Mutating a nanobody against Cmr5

The target is the CRISPR type III-B/RAMP module-associated protein Cmr5, from Pseudomonadota.

Target sequence: MRTMDQQRAEYAWEHVRGRCAKDYANLAKSMPAMVMTNGLMPTLAFLEGKGDAHHRRLLSDVLGWLIQRQILESEPDFRDAMEQLRKMSAREYQRATEETLAILKWIRHFADAVKE

Starting nanobody, numbered sequentially along the chain: AVQLQASGGGFVQPGGSLRLSCAASGFVRYIYATGWFRQAPGKEREFVSAIKRFSDRTYYADSVKGRFTISRDNSKNTVYLQMNSLRAEDTATYYCAAHIILFGTVTAEEDYDYWGQGTQVTVSS

Structure prediction before any mutation:
């Protein structure tokens, strides 16, 4: 029987494993604290605003997980993702934040393990 | 991991048709797009077509628009490329690839994480 946490680990492994970029790994290390300090939406906006490859990839990995969990619907672009998050109830937004922190735990660990 | 199996290639006369298949197995739930690329001898690999999984949005290189149709059968985890009105310049090895990056560019081969073995298409008299 696969737990939700095992599914998170599988997702993180598949999305990190061929990407040994030091910059991605260093970014992933800082993301949980940024989410906890600044909140989910400001953190996602930060990633979009930087625009370079490793910021864009990490943003994609996080939002992709939220889509797999059916917290976000369809394949939104960034604007649509922010609209969905903005319109959520407080409970739904807390769940999105909790799942983001949960997937970032695995992303951070695997990125550190396979970095160059 | 995702495994991709491309098939359906062969020899065909100009003006003929072929249907390529790309069957996916393994970690398929996270595929956001499947694309077809082709490489003729001595040439760079080039984008042919792609289909997104959730929106069913399709993309075509200008050289194949109107002649090729990409489609998907979710029950078989298979993407098809129907190639009509084939020309000599369509002769190439055709590769399918899977895109697990949500916001990646479907025409950029560097954004595809998994690649199948090629299937040969030869268009000749």
């Amino acid at each position: 029987m696969r737990t939700m946490d095992q599914q998170r680990a599988e997702y993180a492994w598949e999305h990190v494993r061929g990407r040994c970029a030091k910059d991605y790994a260093n970014l992933a290390k800082s993301m949980p604290a940024m989410v906890m300090t600044n909140g989910l939406m400001p953190t996602l906006a930060f990633l979009e605003g930087k625009g370079d490859a490793h910021h864009r990839r990490l943003l994609s990995d996080v939002l992709g997980w939220l889509i797999q969990r059916q917290i976000l619907e369809s394949e939104p672009d960034f604007r649509d993702a922010m609209e969905q998050l903005r319109k959520m109830s407080a409970r739904e937004y807390q769940r999105a934040t909790e799942e983001t922190l949960a997937i970032l735990k695995w992303i951070r660990h695997f990125a550190d393990a396979v970095k160059e | 991991a995702v495994q991709l199996q491309a098939s359906g290639g062969g020899f065909v006369q100009p003006g003929g048709s072929l249907r390529l298949s790309c069957a996916a197995s393994g970690f398929v739930r996270y595929i956001y797009a499947t694309g077809w690329f082709r490489q003729a001898p001595g040439k760079e690999r080039e984008f042919v077509s792609a289909i997104k999984r959730f929106s069913d949005r399709t993309y075509y290189a200008d050289s194949v628009k109107g002649r090729f149709t990409i489609s998907r059968d979710n029950s078989k985890n298979t993407v098809y490329l129907q190639m009509n009105s084939l020309r000599a310049e369509d002769t190439a090895t055709y590769y399918c690839a899977a895109h697990i990056i949500l916001f990646g560019t479907v025409t950029a081969e560097e954004d595809y994480d998994y690649w199948g073995q090629g299937t040969q298409v030869t268009v000749s008299s």

All structures and binding effects described here come from computation, and none has been measured in an experiment.

1. Problem: What does Ser55Asp, in the binder's CDR2, do to the starting design? Solution: The mutant scores about level with the start, which remains the running best. Ser55 only grazes target Glu75. Aspartate puts a negative charge near that glutamate, but any repulsion may be offset by a new backbone hydrogen bond between binder Phe103 and target Arg56.

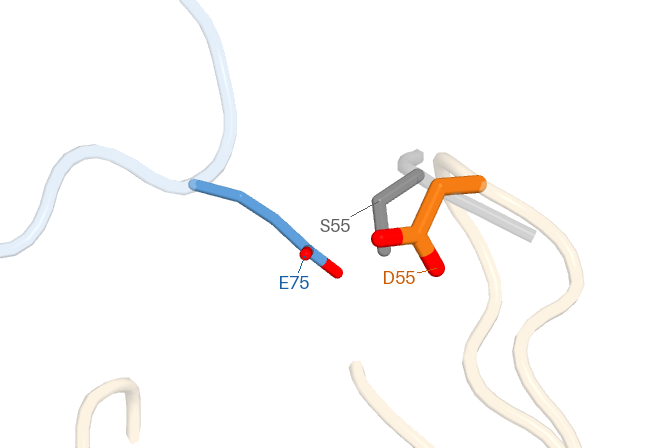
Ser55Asp beside target Glu75, with the old side chain in gray, the new one in orange and the target in blue. Only one of the repeated predictions is pictured each time, with dashes for its possible hydrogen bonds; the text follows the consensus of the predictions, so the two can differ.

2. Problem: How do Tyr32Phe in CDR1 and Ile101Asn in CDR3 fare together? Solution: They are expected to enhance affinity greatly, and the mutant becomes the running best. Tyr32 hydrogen-bonds to target Gln68 and the Gly64 backbone, whereas phenylalanine, lacking the hydroxyl, lies against target Gly64 and Ile67. Binder Phe54 also reaches Ile67, though packing on target His15 and Asp77 by other binder rings lapses. Position 101 rests on target Arg57 either way. Better burial of a nonpolar helical patch may explain the gain, but neither mutation is tested alone.

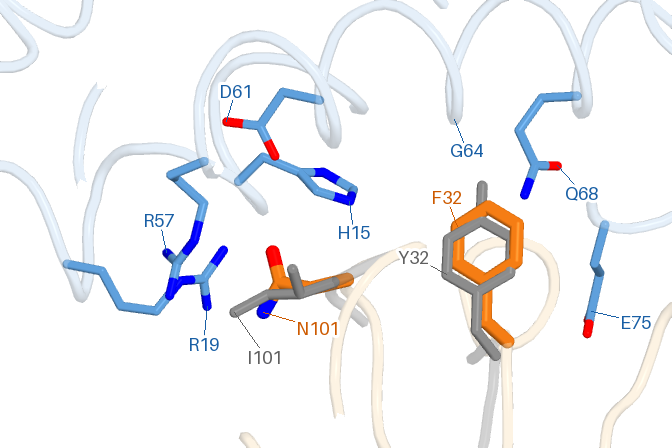
Tyr32Phe and Ile101Asn with target Arg57, Asp61, Gly64 and Gln68.

3. Problem: What follows from Lys52His in CDR2? Solution: This mutant scores far below the running best and is dropped. Lys52 lies along target Glu75 and forms a salt bridge with it, which a shorter, mostly neutral histidine probably cannot replace. The mutant has no reliably predicted binding position, so its contacts are unknown.

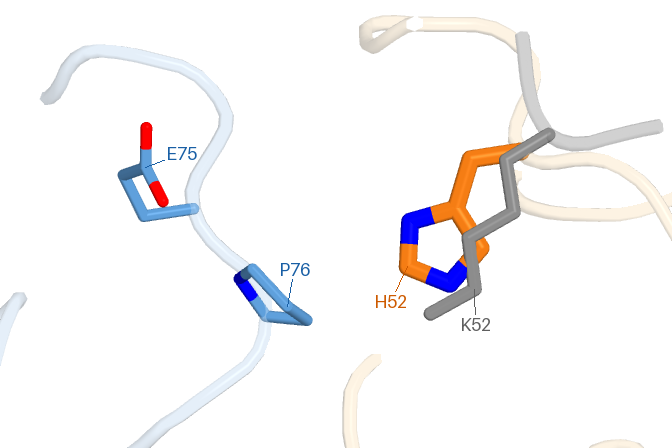
Lys52His near target Glu75 and Pro76.

4. Problem: How does Phe103Thr in CDR3 compare with the running best? Solution: It is expected to reduce affinity sharply and is not kept. Phe103 nestles against target Arg56, Leu59, Ser60 and Leu63, with a backbone hydrogen bond to Ser60. The mutant cannot be placed with confidence, but threonine is likely too small and polar to cover this helix face.

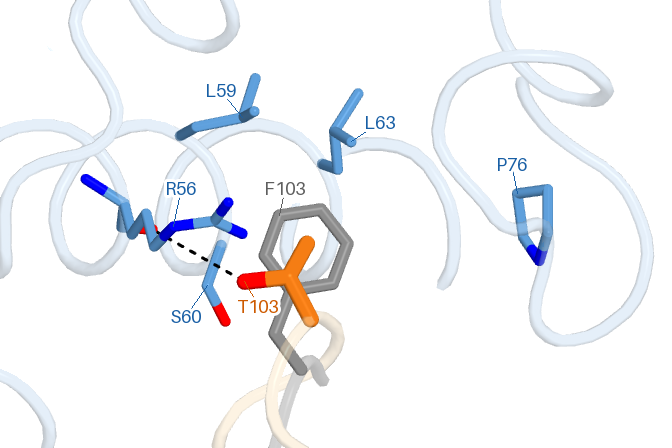
Phe103Thr with target Arg56, Leu59, Ser60 and Leu63.

5. Problem: What happens with Phe32Tyr in CDR1 plus Ile100Val in CDR3? Solution: The pair scores far below the running best, which stands. Phe32 covers target Gly64 and Ile67, while Ile100 meets target His15 through packing and a backbone hydrogen bond. The new contacts are uncertain. Returning a hydroxyl to a nonpolar patch, shortening the isoleucine, or both could be responsible.

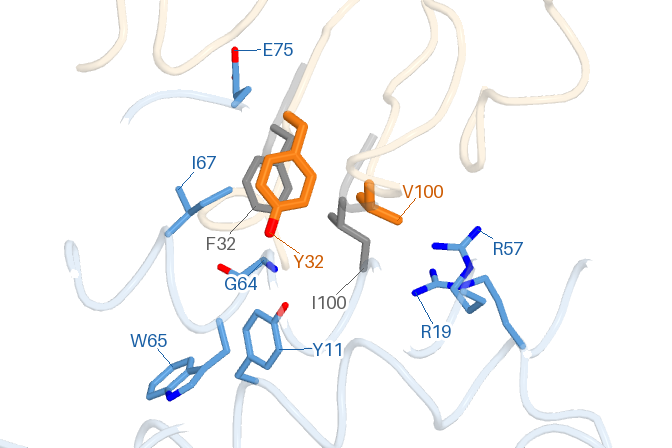
Phe32Tyr and Ile100Val with target Tyr11, Gly64, Trp65 and Ile67.

6. Problem: Where do Arg53Asn in CDR2 and Tyr114Leu in CDR3 leave the design? Solution: The mutant scores below the running best and is set aside. Arg53 only brushes the target, and Asn53 gains a backbone hydrogen bond to target Glu75. Leucine, however, loses Tyr114's hydrogen bond to target Glu14 and finds no lasting contact. Binder Ala1 and Phe27 also leave Glu14, and binder Lys52 loses its salt bridge. These losses plausibly outweigh the gain.

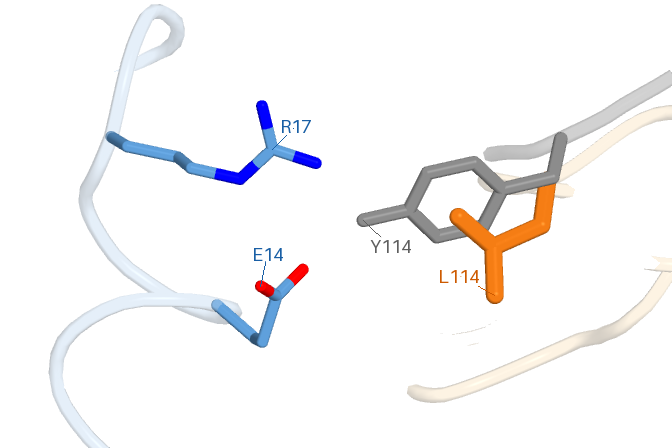
Tyr114Leu near target Glu14 and Arg17.

7. Problem: What is the effect of Arg29Lys in CDR1 with Leu102Pro in CDR3? Solution: A large drop in affinity is expected, so neither is kept. Arg29 makes a backbone hydrogen bond to target Gln68 and sits near the like-charged target Arg2. Leu102 touches target Leu63, Ile67 and Glu75 and makes a backbone hydrogen bond to Ser60. Proline lacks an amide hydrogen and may distort the loop, though paired mutations and an unreliable mutant structure leave the cause open.

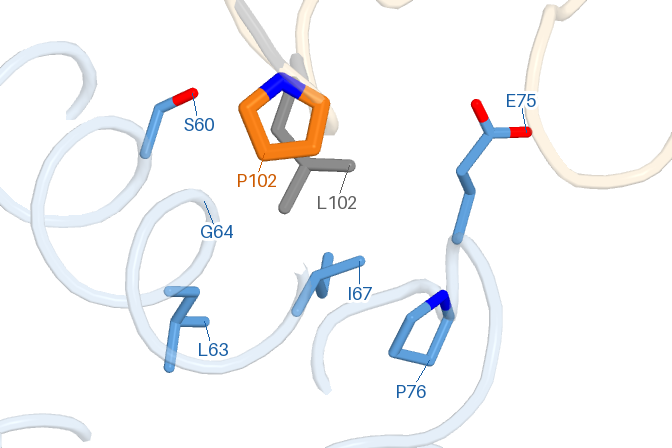
Leu102Pro with target Ser60, Leu63, Ile67 and Glu75.

8. Problem: How does the design respond to Tyr30Phe in CDR1 and His99Gln in CDR3? Solution: It scores above the running best and takes its place. Tyr30 hydrogen-bonds to target Glu10 and the Gln7 backbone. Phenylalanine gives up those bonds, stays against target Glu10, Tyr11 and Glu14, and adds His15. Position 99 has no stable target contact in either form. Binder Arg53 and Ser55 gain backbone hydrogen bonds to target Glu75 as Lys52 loses its salt bridge, so the benefit may be partly indirect.

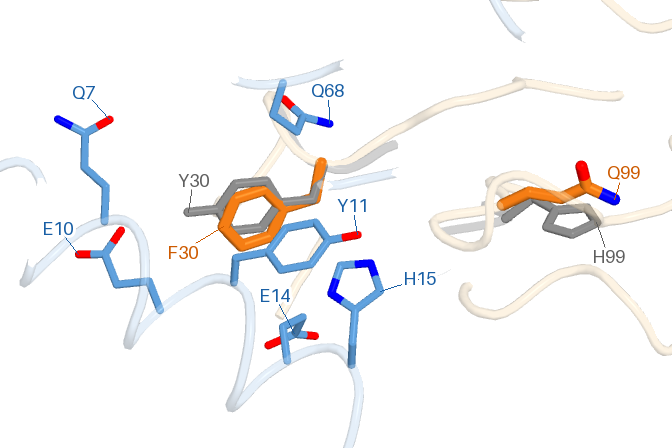
Tyr30Phe and His99Gln with target Gln7, Glu10, Tyr11, Glu14 and His15.

9. Problem: What does Phe30Leu in CDR1 do? Solution: It is expected to enhance affinity, giving a new running best. Leucine still meets target Tyr11 and Glu14 but releases Glu10 and His15, and binder Asn101 stops packing against target Arg57. Lost contacts do not explain a gain, although a smaller nonpolar side chain may fit this helix more comfortably.

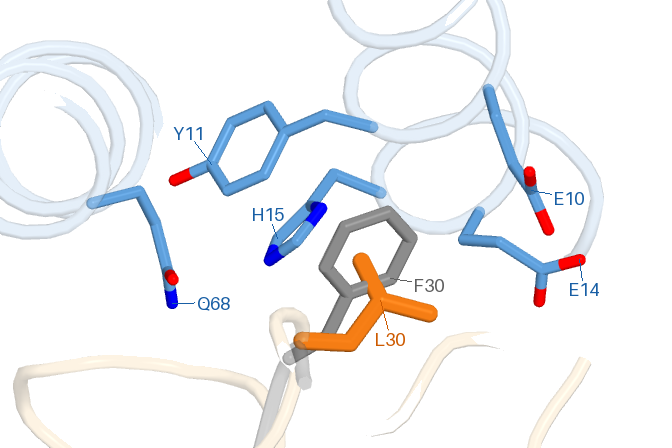
Phe30Leu with target Glu10, Tyr11, Glu14 and His15.

10. Problem: What comes of Ile100Trp and Phe103Asn, both in CDR3? Solution: The mutant scores far below the running best and is discarded. Ile100 sits against target Glu14 and His15, and Phe103 covers the helix around target Leu59 and Leu63. No dependable complex emerges for the mutant. Tryptophan may crowd the first site, and asparagine may leave the second exposed, as suspected for threonine.

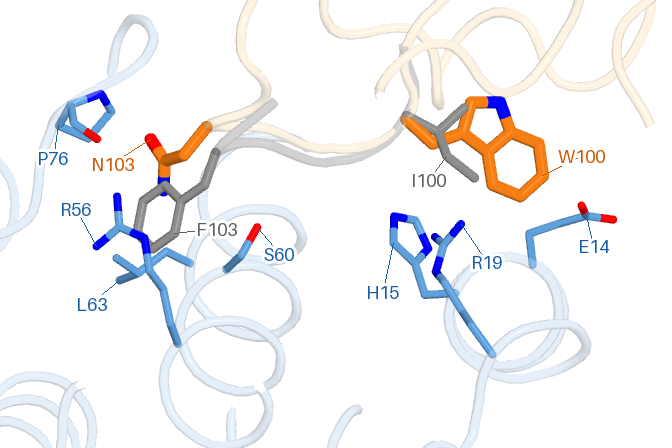
Ile100Trp and Phe103Asn, laid onto the earlier design's pose, with target Glu14, His15, Arg56, Ser60 and Leu63.

11. Problem: How do Asn101Arg and Leu102His in CDR3 perform? Solution: Together they are expected to reduce affinity, and the running best stays. Asn101 hydrogen-bonds to target Arg57. Arginine reaches target His15 and forms a salt bridge with Asp61, but brings its positive charge near target Arg19 and Arg57. His102 keeps most of leucine's contacts, losing target Gly64 and hydrogen-bonding to the Pro76 backbone. Repulsion, a polar ring on a nonpolar patch, or the accompanying loss of CDR2 backbone bonds to target Glu75 could each contribute.

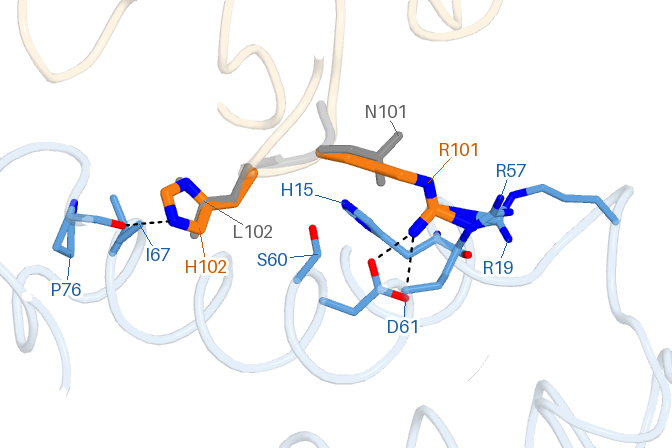
Asn101Arg and Leu102His with target Arg19, Arg57, Asp61, Ile67 and Pro76.

12. Problem: What does Arg29Gln in CDR1 change? Solution: Predicted affinity is essentially unchanged, and arginine is retained. Glutamine loses the hydrogen bond to target Gln7 but preserves the backbone bond to target Gln68, suggesting that the Gln7 contact matters little.

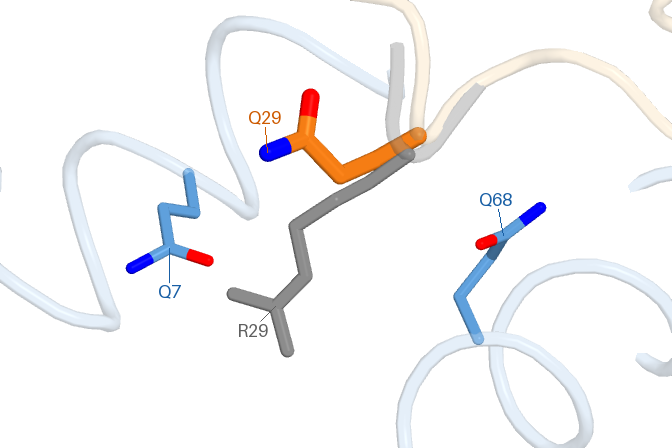
Arg29Gln with target Gln7 and Gln68.

13. Problem: What if Arg29Gln is combined with Leu30Phe in CDR1? Solution: This mutant scores below the running best and is not adopted. Gln29 again loses target Gln7, while Phe30 adds target Glu10 and His15 to leucine's contacts. Since Arg29Gln alone is neutral, phenylalanine is the likely cause, in agreement with mutant 9.

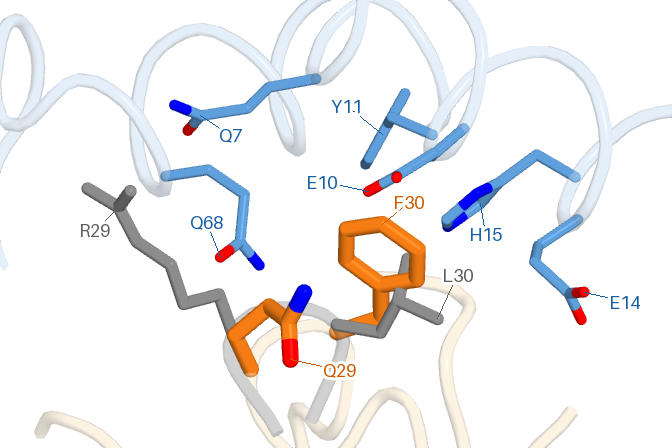
Arg29Gln and Leu30Phe with target Gln7, Glu10, Tyr11, Glu14 and His15.

14. Problem: How do Phe54Tyr and Ser55Ala in CDR2 fare? Solution: They score on a par with the running best, which is kept. Tyrosine holds on to target Ile67 and Glu75 but leaves Ser74. Alanine trades serine's hydrogen bonds to target Glu75 for packing against Ser74 and Glu75, and binder Lys52 regains its salt bridge. The changes appear to balance.

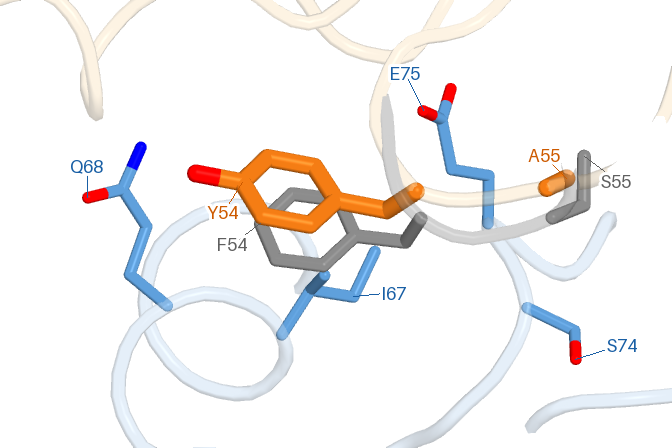
Phe54Tyr and Ser55Ala with target Ile67, Ser74 and Glu75.

15. Problem: What results from Phe54Lys in CDR2? Solution: It is expected to reduce affinity, so phenylalanine stays. Both side chains touch target Ile67, Ser74 and Glu75, and the backbone hydrogen bond to Glu75 persists, so the contacts do not explain the drop. An aromatic ring may simply cover Ile67 better than a flexible, charged chain.

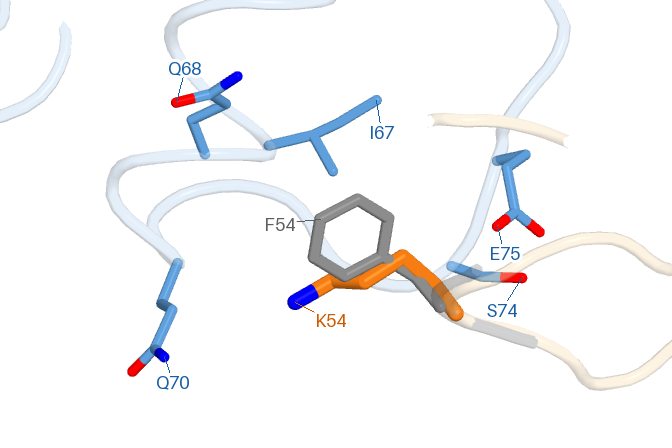
Phe54Lys with target Ile67, Ser74 and Glu75.

The best design overall is mutant 9, which carries Tyr30Leu, Tyr32Phe, His99Gln and Ile101Asn. It scores far above the start, and its interface is predicted with confidence.

Final sequence: AVQLQASGGGFVQPGGSLRLSCAASGFVRLIFATGWFRQAPGKEREFVSAIKRFSDRTYYADSVKGRFTISRDNSKNTVYLQMNSLRAEDTATYYCAAQINLFGTVTAEEDYDYWGQGTQVTVSS

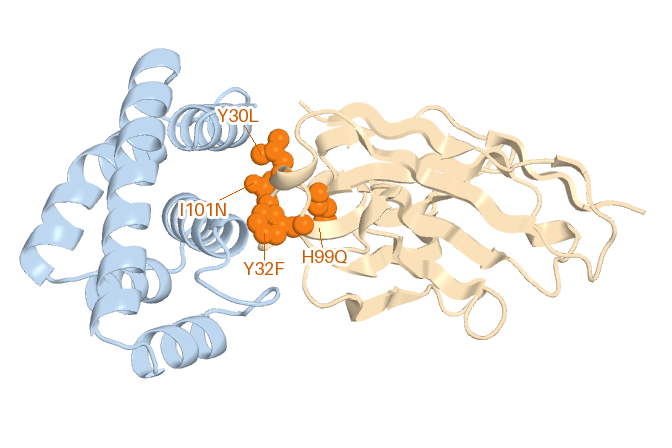
The whole final complex, with the target in pale blue, the binder in pale orange and side chains that differ from the start as orange spheres.

Against Cmr5, the predictions favor nonpolar cover for the target helix bearing Leu59, Leu63, Gly64 and Ile67, supplied by binder Phe103, Leu102, Phe32 and an aromatic ring at 54. Against target Tyr11, Glu14 and His15, they favor medium-sized aliphatic side chains, with leucine preferred to phenylalanine at binder position 30 and isoleucine retained at 100. Polar contacts complete the modelled interface: CDR2, with Lys52 retained, gathers around target Glu75, while binder Asn101, Asp113 and Tyr114 pair with target Arg57, Arg19 and Glu14, respectively. Binder positions 29 and 55 tolerate some change.

The predictions argue against histidine at binder position 52, lysine at 54 and a small polar residue at 103. Less certainly, because they appear only in paired mutations, they disfavor tyrosine at 32, resizing 100, arginine at 101, proline or histidine at 102, and leucine at 114.